Biochemist: The target is a TusA-related sulfurtransferase: MADRVLDYSGLKCPYPILKLSAQYPQFKQGEIIEVIGDCPTFEKDIKAWCQKLGKPILNIEKQGNKLKVTIRI

The starting antibody Fv is: VH: EVQLVQSGAEVKKPGESLKISCKGSGYNLANFVIGWVRQMPGKGLEWMGIIFIDIDYVRYSPSFQGQVTISADKSITTAYLQWSSLKASDTAMYYCARAKFSEDYLLVILWGQGTLVTVSS VL: DIVMTQTPLSSPVTLGQPASISCRSSQSLVNSNGKSALSWLQQRPGQPPRLLIYEASTRFSGVPDRFSGSGAGTDFTLKISRVEAEDVGVYYCMQSYSWPFTFGGGTKVEIK

The two are predicted to dock like this:
């Protein structure tokens, strides 16, 4: 069960990753978050973000045109 | 008062490296990015990339990906633009910009004074 | 990338007369809030750019009311109701709808 669900559907890139970055200081280490997006570079952006910050991706799930990425903080 | 202060003008030769800086005064960075904008002599403006300083997260414009490095030092609120090997075509004015973002738009509220980089043999 | 096209390239204007600058985007800039992610910037000679208008029509703080923006979607206009000597410079539209953000090619306003 995710501690947070961050639904950025409908936002154009790069706004999902900018919003995620602005909220990141509020997350606790070890939290499980789900991040949902549907803009063309969303998957690439979230993977690069996680790699930069050293946060493992636990799951990636397609939900129609959307992508749900589960991350441990 | 919040300001962006850029490092001074540079005269370089092709093949040399360069790192220029943009120092902000102020410490509330929520919902802000620093961006780098190039203006070639007599030309318009073009975004090179944006950086979220707190976590050192960078988005490059496609034409600049792999051509420059954008980085930051959060402890002194400074962003950097760096070339490993300058070309004559890098001759330009380089502006840093502080931009506020919202849900689905971004506006540039503050510009640095610019750093003129001249690259010639 | 969203292409931003400005016309005219140069706008020589008699002091005290109006100027009108057009900007067209290659796709709609309308956001989820119903406003357009379009800004107008001014760059005076030898100076960095500065923000004039955002969300197509909202004047930024401190910008004189002789500057006005209009339009939505793909077609935008910046008007200067009475050009003053200090208005000489290059004007750019910029979209912040999606990355990479892009500028128009610029319109030079000058006194003839």
């Amino acid at each position: 069960m995710a501690d947070r669900v961050l639904d950025y559907s409908g936002l154009k890139c790069p706004y999902p990753i900018l919003k995620l970055s602005a909220q990141y200081p509020q997350f606790k280490q070890g939290e499980i978050i789900e991040v949902i997006g549907d803009c063309p570079t969303f998957e690439k952006d979230i993977k690069a973000w996680c790699q930069k910050l050293g946060k493992p991706i636990l799951n990636i799930e397609k939900q129609g045109n959307k992508l749900k990425v589960t991350i441990r903080i | 008062e919040v300001q962006l202060v850029q490092s001074g003008a540079e005269v370089k030769k092709p093949g040399e490296s360069l790192k220029i800086s943009c120092k902000g005064s102020g410490y509330n960075l929520a919902n802000f990015v620093i961006g780098w904008v190039r203006q070639m002599p007599g030309k318009g403006l073009e975004w090179m990339g944006i950086i979220f300083i707190d976590i050192d997260y960078v988005r490059y414009s496609p034409s600049f990906q792999g051509q420059v490095t954008i980085s930051a030092d959060k402890s002194i609120t400074t962003a950097y633009l760096q070339w490993s090997s300058l070309k004559a075509s890098d001759t330009a004015m380089y502006y840093c910009a502080r931009a506020k973002f919202s849900e689905d738009y971004l506006l540039v509220i503050l510009w640095g004074q610019g750093t003129l980089v001249t690259v010639s043999s | 990338d969203i292409v931003m096209t400005q016309t005219p390239l140069s706008s020589p204007v008699t002091l005290g007369q109006p100027a009108s600058i057009s900007c067209r985007s290659s796709q709609s800039l309308v956001n989820s809030n119903g406003k357009s992610a379009l800004s107008w910037l001014q760059q005076r000679p030898g100076q960095p750019p500065r923000l004039l208008i955002y969300e197509a029509s909202t004047r930024f703080s401190g910008v004189p009311d002789r500057f006005s923006g209009s339009g939505a979607g793909t077609d935008f206009t910046l008007k200067i109701s009475r050009v003053e000597a200090e208005d000489v410079g290059v004007y750019y539209c910029m979209q912040s709808y999606s990355w990479p953000f892009t500028f128009g090619g610029g319109t030079k306003v000058e006194i003839k």

Structural biologist: Every structure and outcome here is a computed prediction, not a measurement.

Biochemist: Numbering each chain sequentially, with H: for heavy, L: for light and no prefix for the target, the first round tries H:Y57F and H:Y105W. What happens?

Structural biologist: H:Y57 lies against I17 and W49, while H:Y105 grazes Y15. The pair ranks about level with the start, which remains the incumbent. H:F57 meets P14, I17, L18 and D45, and H:W105 rests on Y15, but losing the H:E103 salt bridge to K19 may offset those gains.

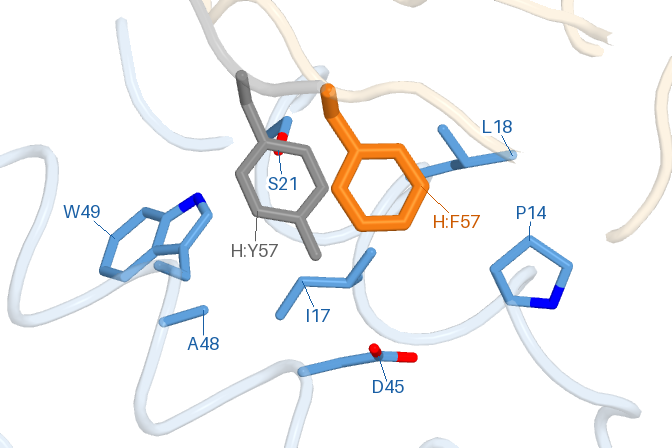
H:Y57F near P14, I17, L18, D45 and W49, with the old side chain gray, the new one orange and target residues blue. Throughout, dashed lines are the polar contacts of just the one model drawn; the discussion ignores those that don't recur across predictions.

Biochemist: What about H:F52H with H:D104N?

Structural biologist: H:F52 contacts S21 and A22, and H:D104 brushes L11 and Y15. This design ranks higher and becomes the incumbent. H:H52 sits against L18 and S21 on a target helix, while H:N104 contacts L11 and hydrogen-bonds to K19. Either improved fit could be responsible.

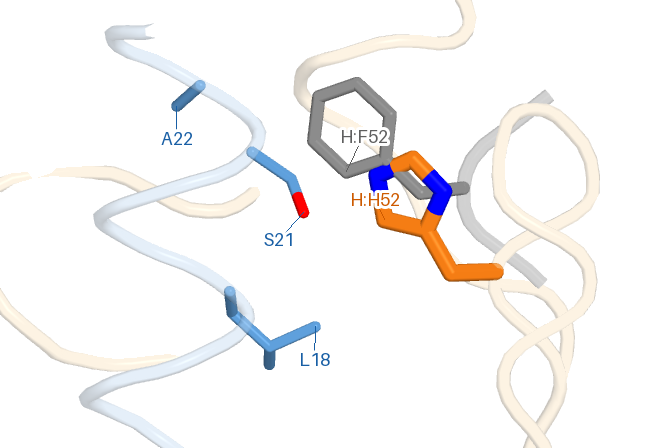
H:F52H beside target L18, S21 and A22.

Biochemist: And H:I55Y with H:Y105I?

Structural biologist: H:I55 touches S21 and L53, and H:Y105 now leans on Y15. The result is a far poorer predicted binder. H:Y55 adds Y24, but H:H52 loses L18 and S21, and H:I105 hardly reaches Y15. The bulkier tyrosine may displace CDR-H2, though the lost ring at H:105 could also matter.

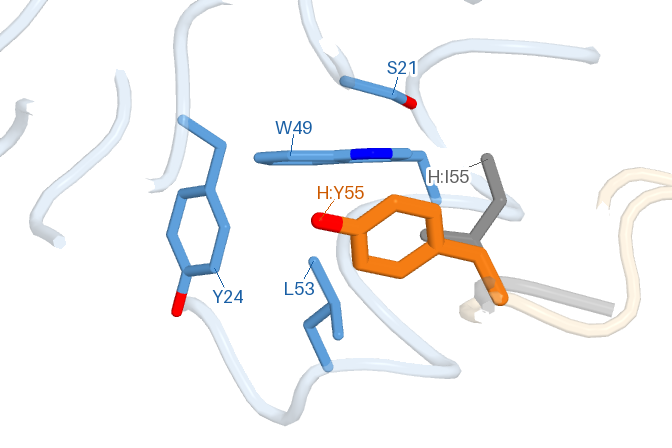
H:I55Y among target S21, Y24, W49 and L53.

Biochemist: How do H:A30T and L:F101H fare?

Structural biologist: H:A30 skims S21, A22 and P25, while L:F101 rests on Y15. Together the swaps rank lower. L:H101 hydrogen-bonds to Y15, but H:T30 finds no stable partner and H:V33 loses L18. The new bond may not repay the lost nonpolar contact.

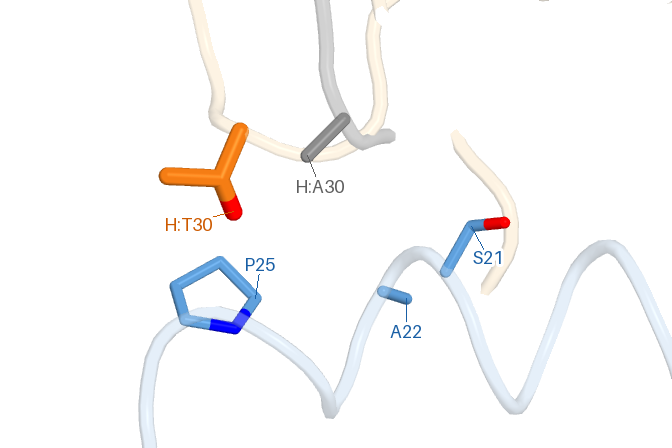
H:A30T with target S21, A22 and P25.

Biochemist: What comes of H:V33L with L:F101Y?

Structural biologist: H:V33 in CDR-H1 contacts L18, and L:F101 in CDR-L3 contacts Y15. This round ranks far worse. The complex cannot be modelled reliably, so there are no new contacts to interpret. Both side chains grow, but crowding is only a guess.

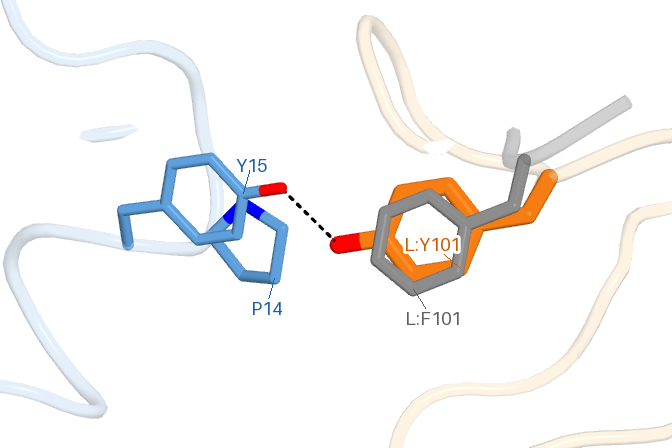
L:F101Y with target P14 and Y15.

Biochemist: And L:W99M with L:F101E?

Structural biologist: L:W99 covers P14 and shares a backbone hydrogen bond with C13, while L:F101 meets Y15. The ranking hardly moves, so the incumbent stays. L:M99 touches P14 and Y15, and L:E101 hydrogen-bonds to Y15, perhaps compensating for the lost bond to C13.

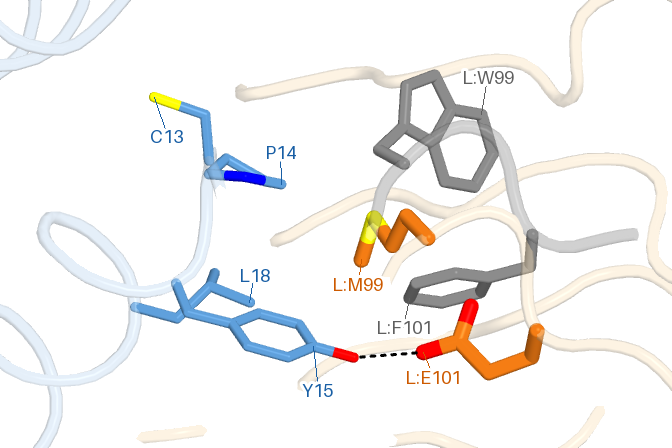
L:W99M and L:F101E near target C13, P14, Y15 and L18.

Biochemist: What about L:S98E with L:F101L?

Structural biologist: L:S98 lies against K12, and L:F101 against Y15. The pair is predicted to strengthen binding, and both swaps carry forward. L:E98 keeps the K12 contact, L:L101 only grazes Y15, and H:A30 settles onto P25. A negative charge near lysine may help, although no salt bridge appears and neither swap is tested alone.

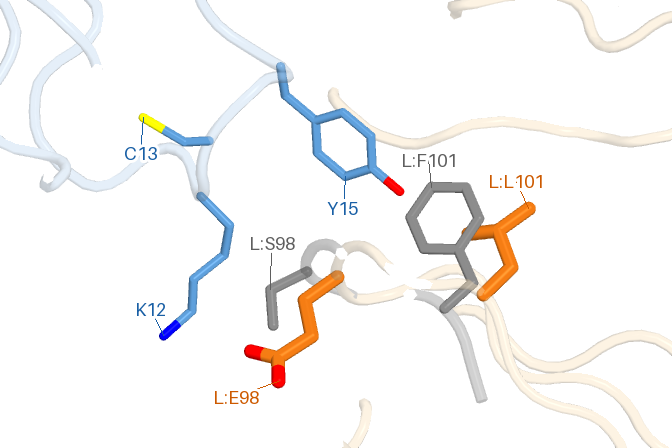
L:S98E and L:F101L near target K12, C13 and Y15.

Biochemist: What does H:L106R do by itself?

Structural biologist: H:L106 in CDR-H3 nestles against Y15 and L18. Its replacement underperforms in silico by a wide margin. Arginine keeps Y15 but loses L18, and contacts with L11, P25 and K52 loosen elsewhere. This hydrophobic patch probably accommodates a long, charged side chain poorly.

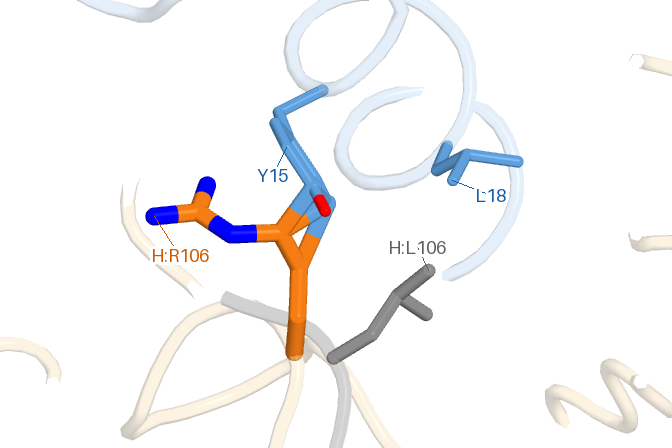
H:L106R beside target Y15 and L18.

Biochemist: And H:R59N?

Structural biologist: H:R59 has only glancing contact with C13, P14, T41 and D45 at this stage. The swap ranks about the same, and arginine stays. Asparagine merely brushes P14, so there seems to be little lost or gained.

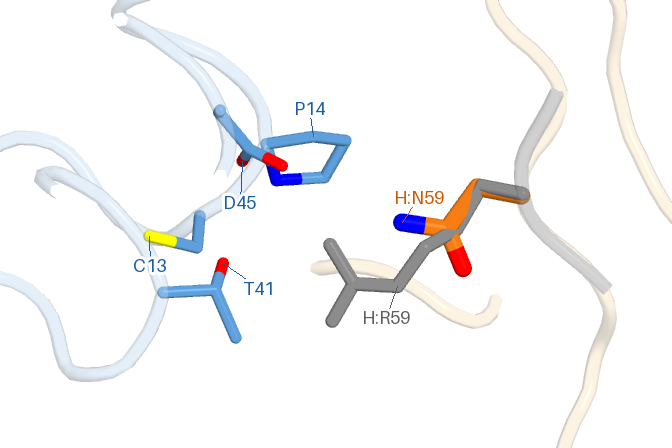
H:R59N with target C13, P14, T41 and D45.

Biochemist: How about H:A30Q with H:D56Y?

Structural biologist: H:A30 touches P25, and H:D56 forms a salt bridge with K52. These swaps are predicted to weaken binding. H:Q30 and H:Y56 keep the same partners, but tyrosine cannot pair charges with lysine. That is a plausible cost, though glutamine may contribute.

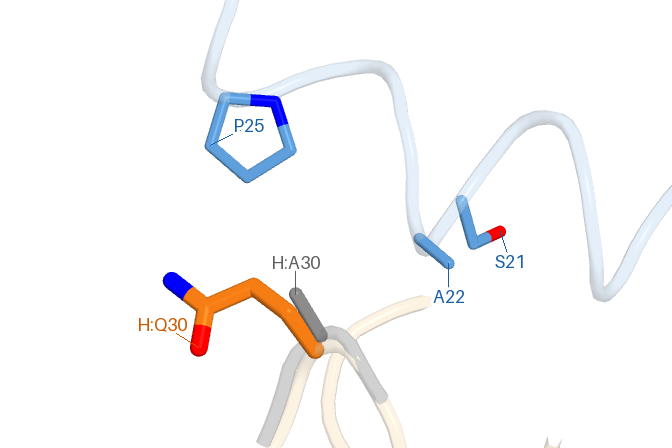
H:A30Q near target S21, A22 and P25.

Biochemist: What happens with H:Y57L?

Structural biologist: H:Y57 now contacts P14 and I17 and hydrogen-bonds to D45. Leucine outperforms it in silico, giving a new incumbent. H:L57 keeps P14 and I17 while giving up D45. A compact aliphatic group may suit those nonpolar neighbours, but the contacts alone do not explain the gain.

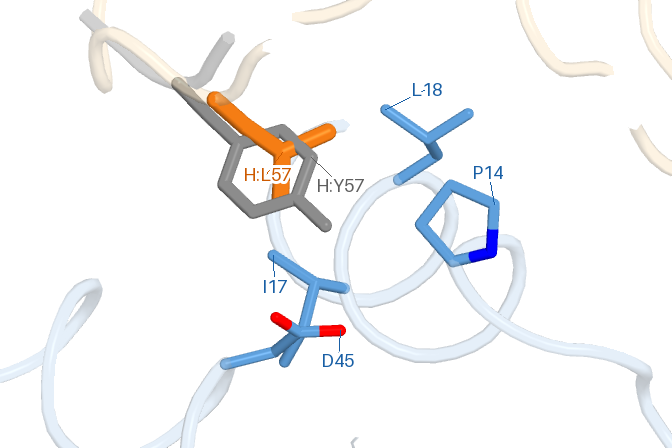
H:Y57L among target P14, I17, L18 and D45.

Biochemist: And H:F101W with L:Y97M?

Structural biologist: H:F101 spans Y15, L18 and K19, while L:Y97 just reaches Y15. The round is effectively a tie, and neither swap is kept. H:W101 adds A22, and L:M97 remains marginal. The larger ring apparently does much the same job.

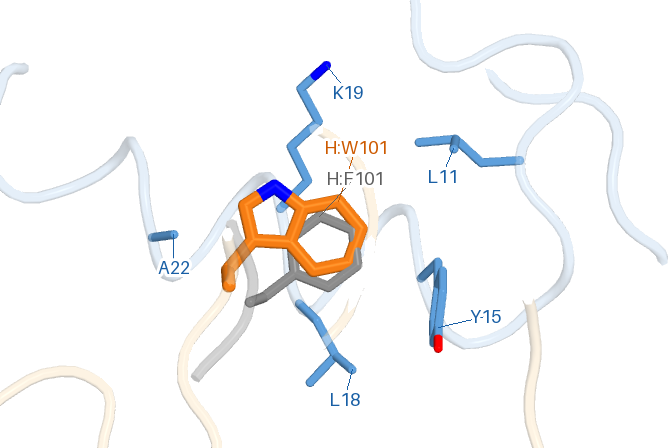
H:F101W with target L11, Y15, L18, K19 and A22.

Biochemist: What about H:F101L at the same site?

Structural biologist: Again the phenylalanine starts against Y15, L18 and K19. The leucine version is a poorer predicted binder. It reaches the same residues, but L:W99 loses P14 while L:Y97 picks up K12. A broad aromatic face may fill this site more fully.

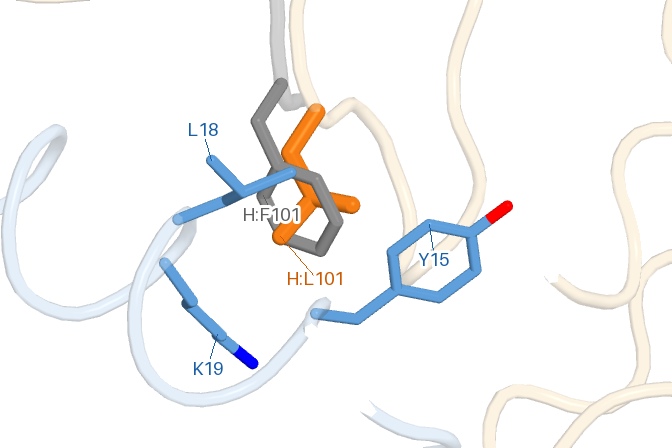
H:F101L beside target Y15, L18 and K19.

Biochemist: How does H:N28T fare?

Structural biologist: H:N28 in CDR-H1 has no lasting contact with the target. Predicted binding is essentially unchanged, and the incumbent stands. Threonine also lacks a partner, which probably explains the indifference.

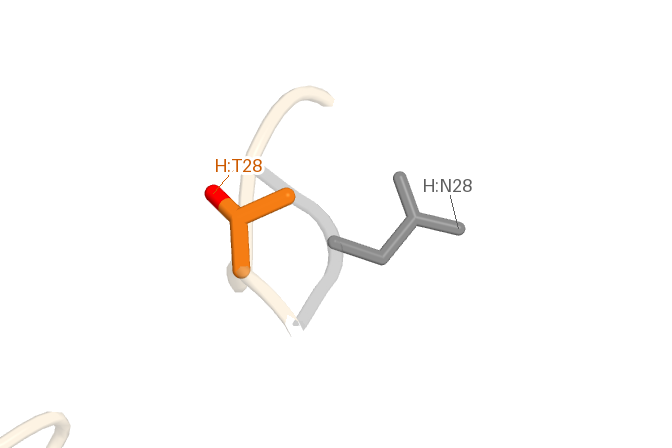
H:N28T, with no target residue close enough to draw.

Biochemist: And L:Y97I?

Structural biologist: L:Y97 only skims Y15. The variant ranks alongside the incumbent without replacing it. Isoleucine touches Y15 just as lightly, suggesting that this side chain contributes little here.

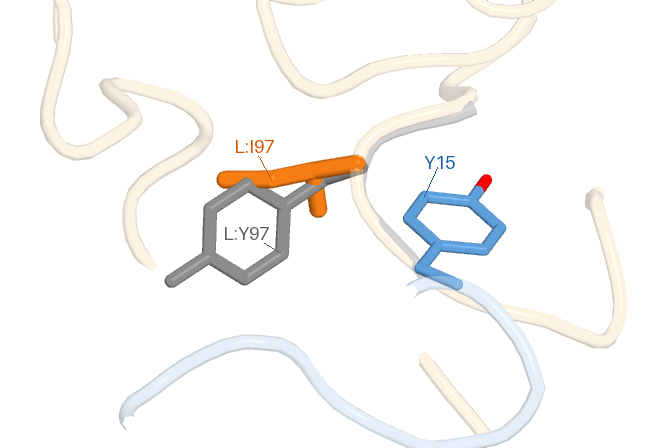
L:Y97I near target Y15.

Biochemist: What about H:A30Q with H:H52Q?

Structural biologist: H:A30 rests on P25, and H:H52 on L18 and S21. The pair ranks lower. H:Q30 leaves P25, H:Q52 only brushes its partners, and H:L57 loses P14. Flexible glutamines may fit less snugly, though their effects cannot be separated.

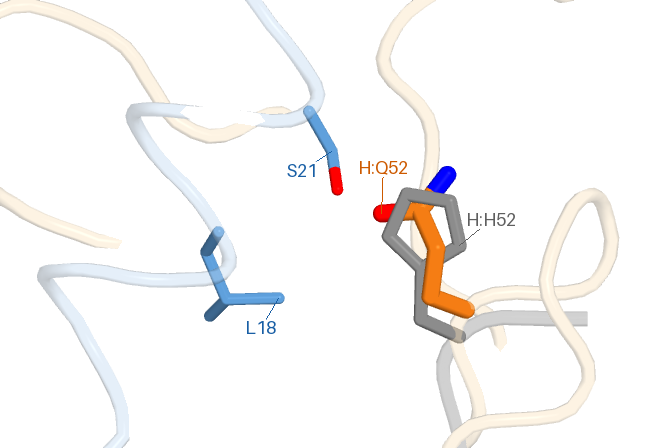
H:H52Q beside target L18 and S21.

Biochemist: Which design is best overall?

Structural biologist: The one carrying H:F52H, H:Y57L, H:D104N, L:S98E and L:F101L. It ranks far higher than the start and has a confidently predicted interface: VH: EVQLVQSGAEVKKPGESLKISCKGSGYNLANFVIGWVRQMPGKGLEWMGIIHIDIDLVRYSPSFQGQVTISADKSITTAYLQWSSLKASDTAMYYCARAKFSENYLLVILWGQGTLVTVSS VL: DIVMTQTPLSSPVTLGQPASISCRSSQSLVNSNGKSALSWLQQRPGQPPRLLIYEASTRFSGVPDRFSGSGAGTDFTLKISRVEAEDVGVYYCMQSYEWPLTFGGGTKVEIK

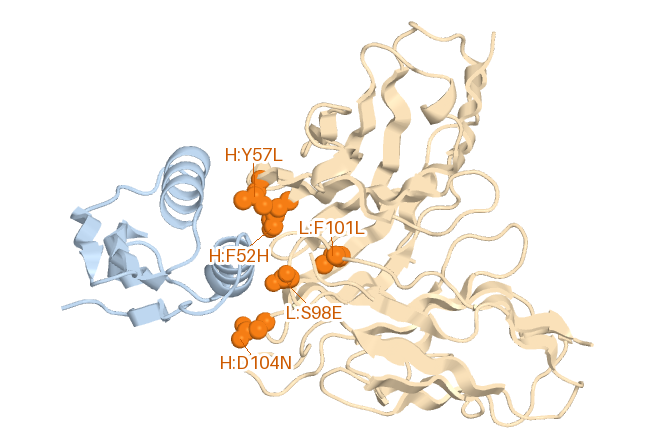
The final complex, with the target pale blue, the binder pale orange and side chains that differ from the start as orange spheres.

Biochemist: So what does this target want from a binder?

Structural biologist: The predictions favor hydrophobic cover over P14, Y15, I17 and L18, with leucines at H:57 and H:106 and an aromatic ring at H:101. Single swaps support each of those choices. In the final model, H:V33 and L:W99 extend that cover, and H:I55 meets W49 and L53.

Around this core, they favor polar partners for the target's lysines: H:N104 for K19, L:E98 for K12 and H:D56 for K52. That evidence comes from paired swaps, as does the case for H:H52 and L:L101. The final model also has a backbone hydrogen bond from L:S96 to Y15 and a salt bridge from H:R59 to D45, though that arginine appears replaceable in an earlier incumbent.

The predictions argue most directly against arginine at H:106 and leucine at H:101. Larger residues at H:30, H:33 and H:55 also deserve caution, since they appear only in pairs that rank lower. Extra contacts alone do not make a better predicted binder.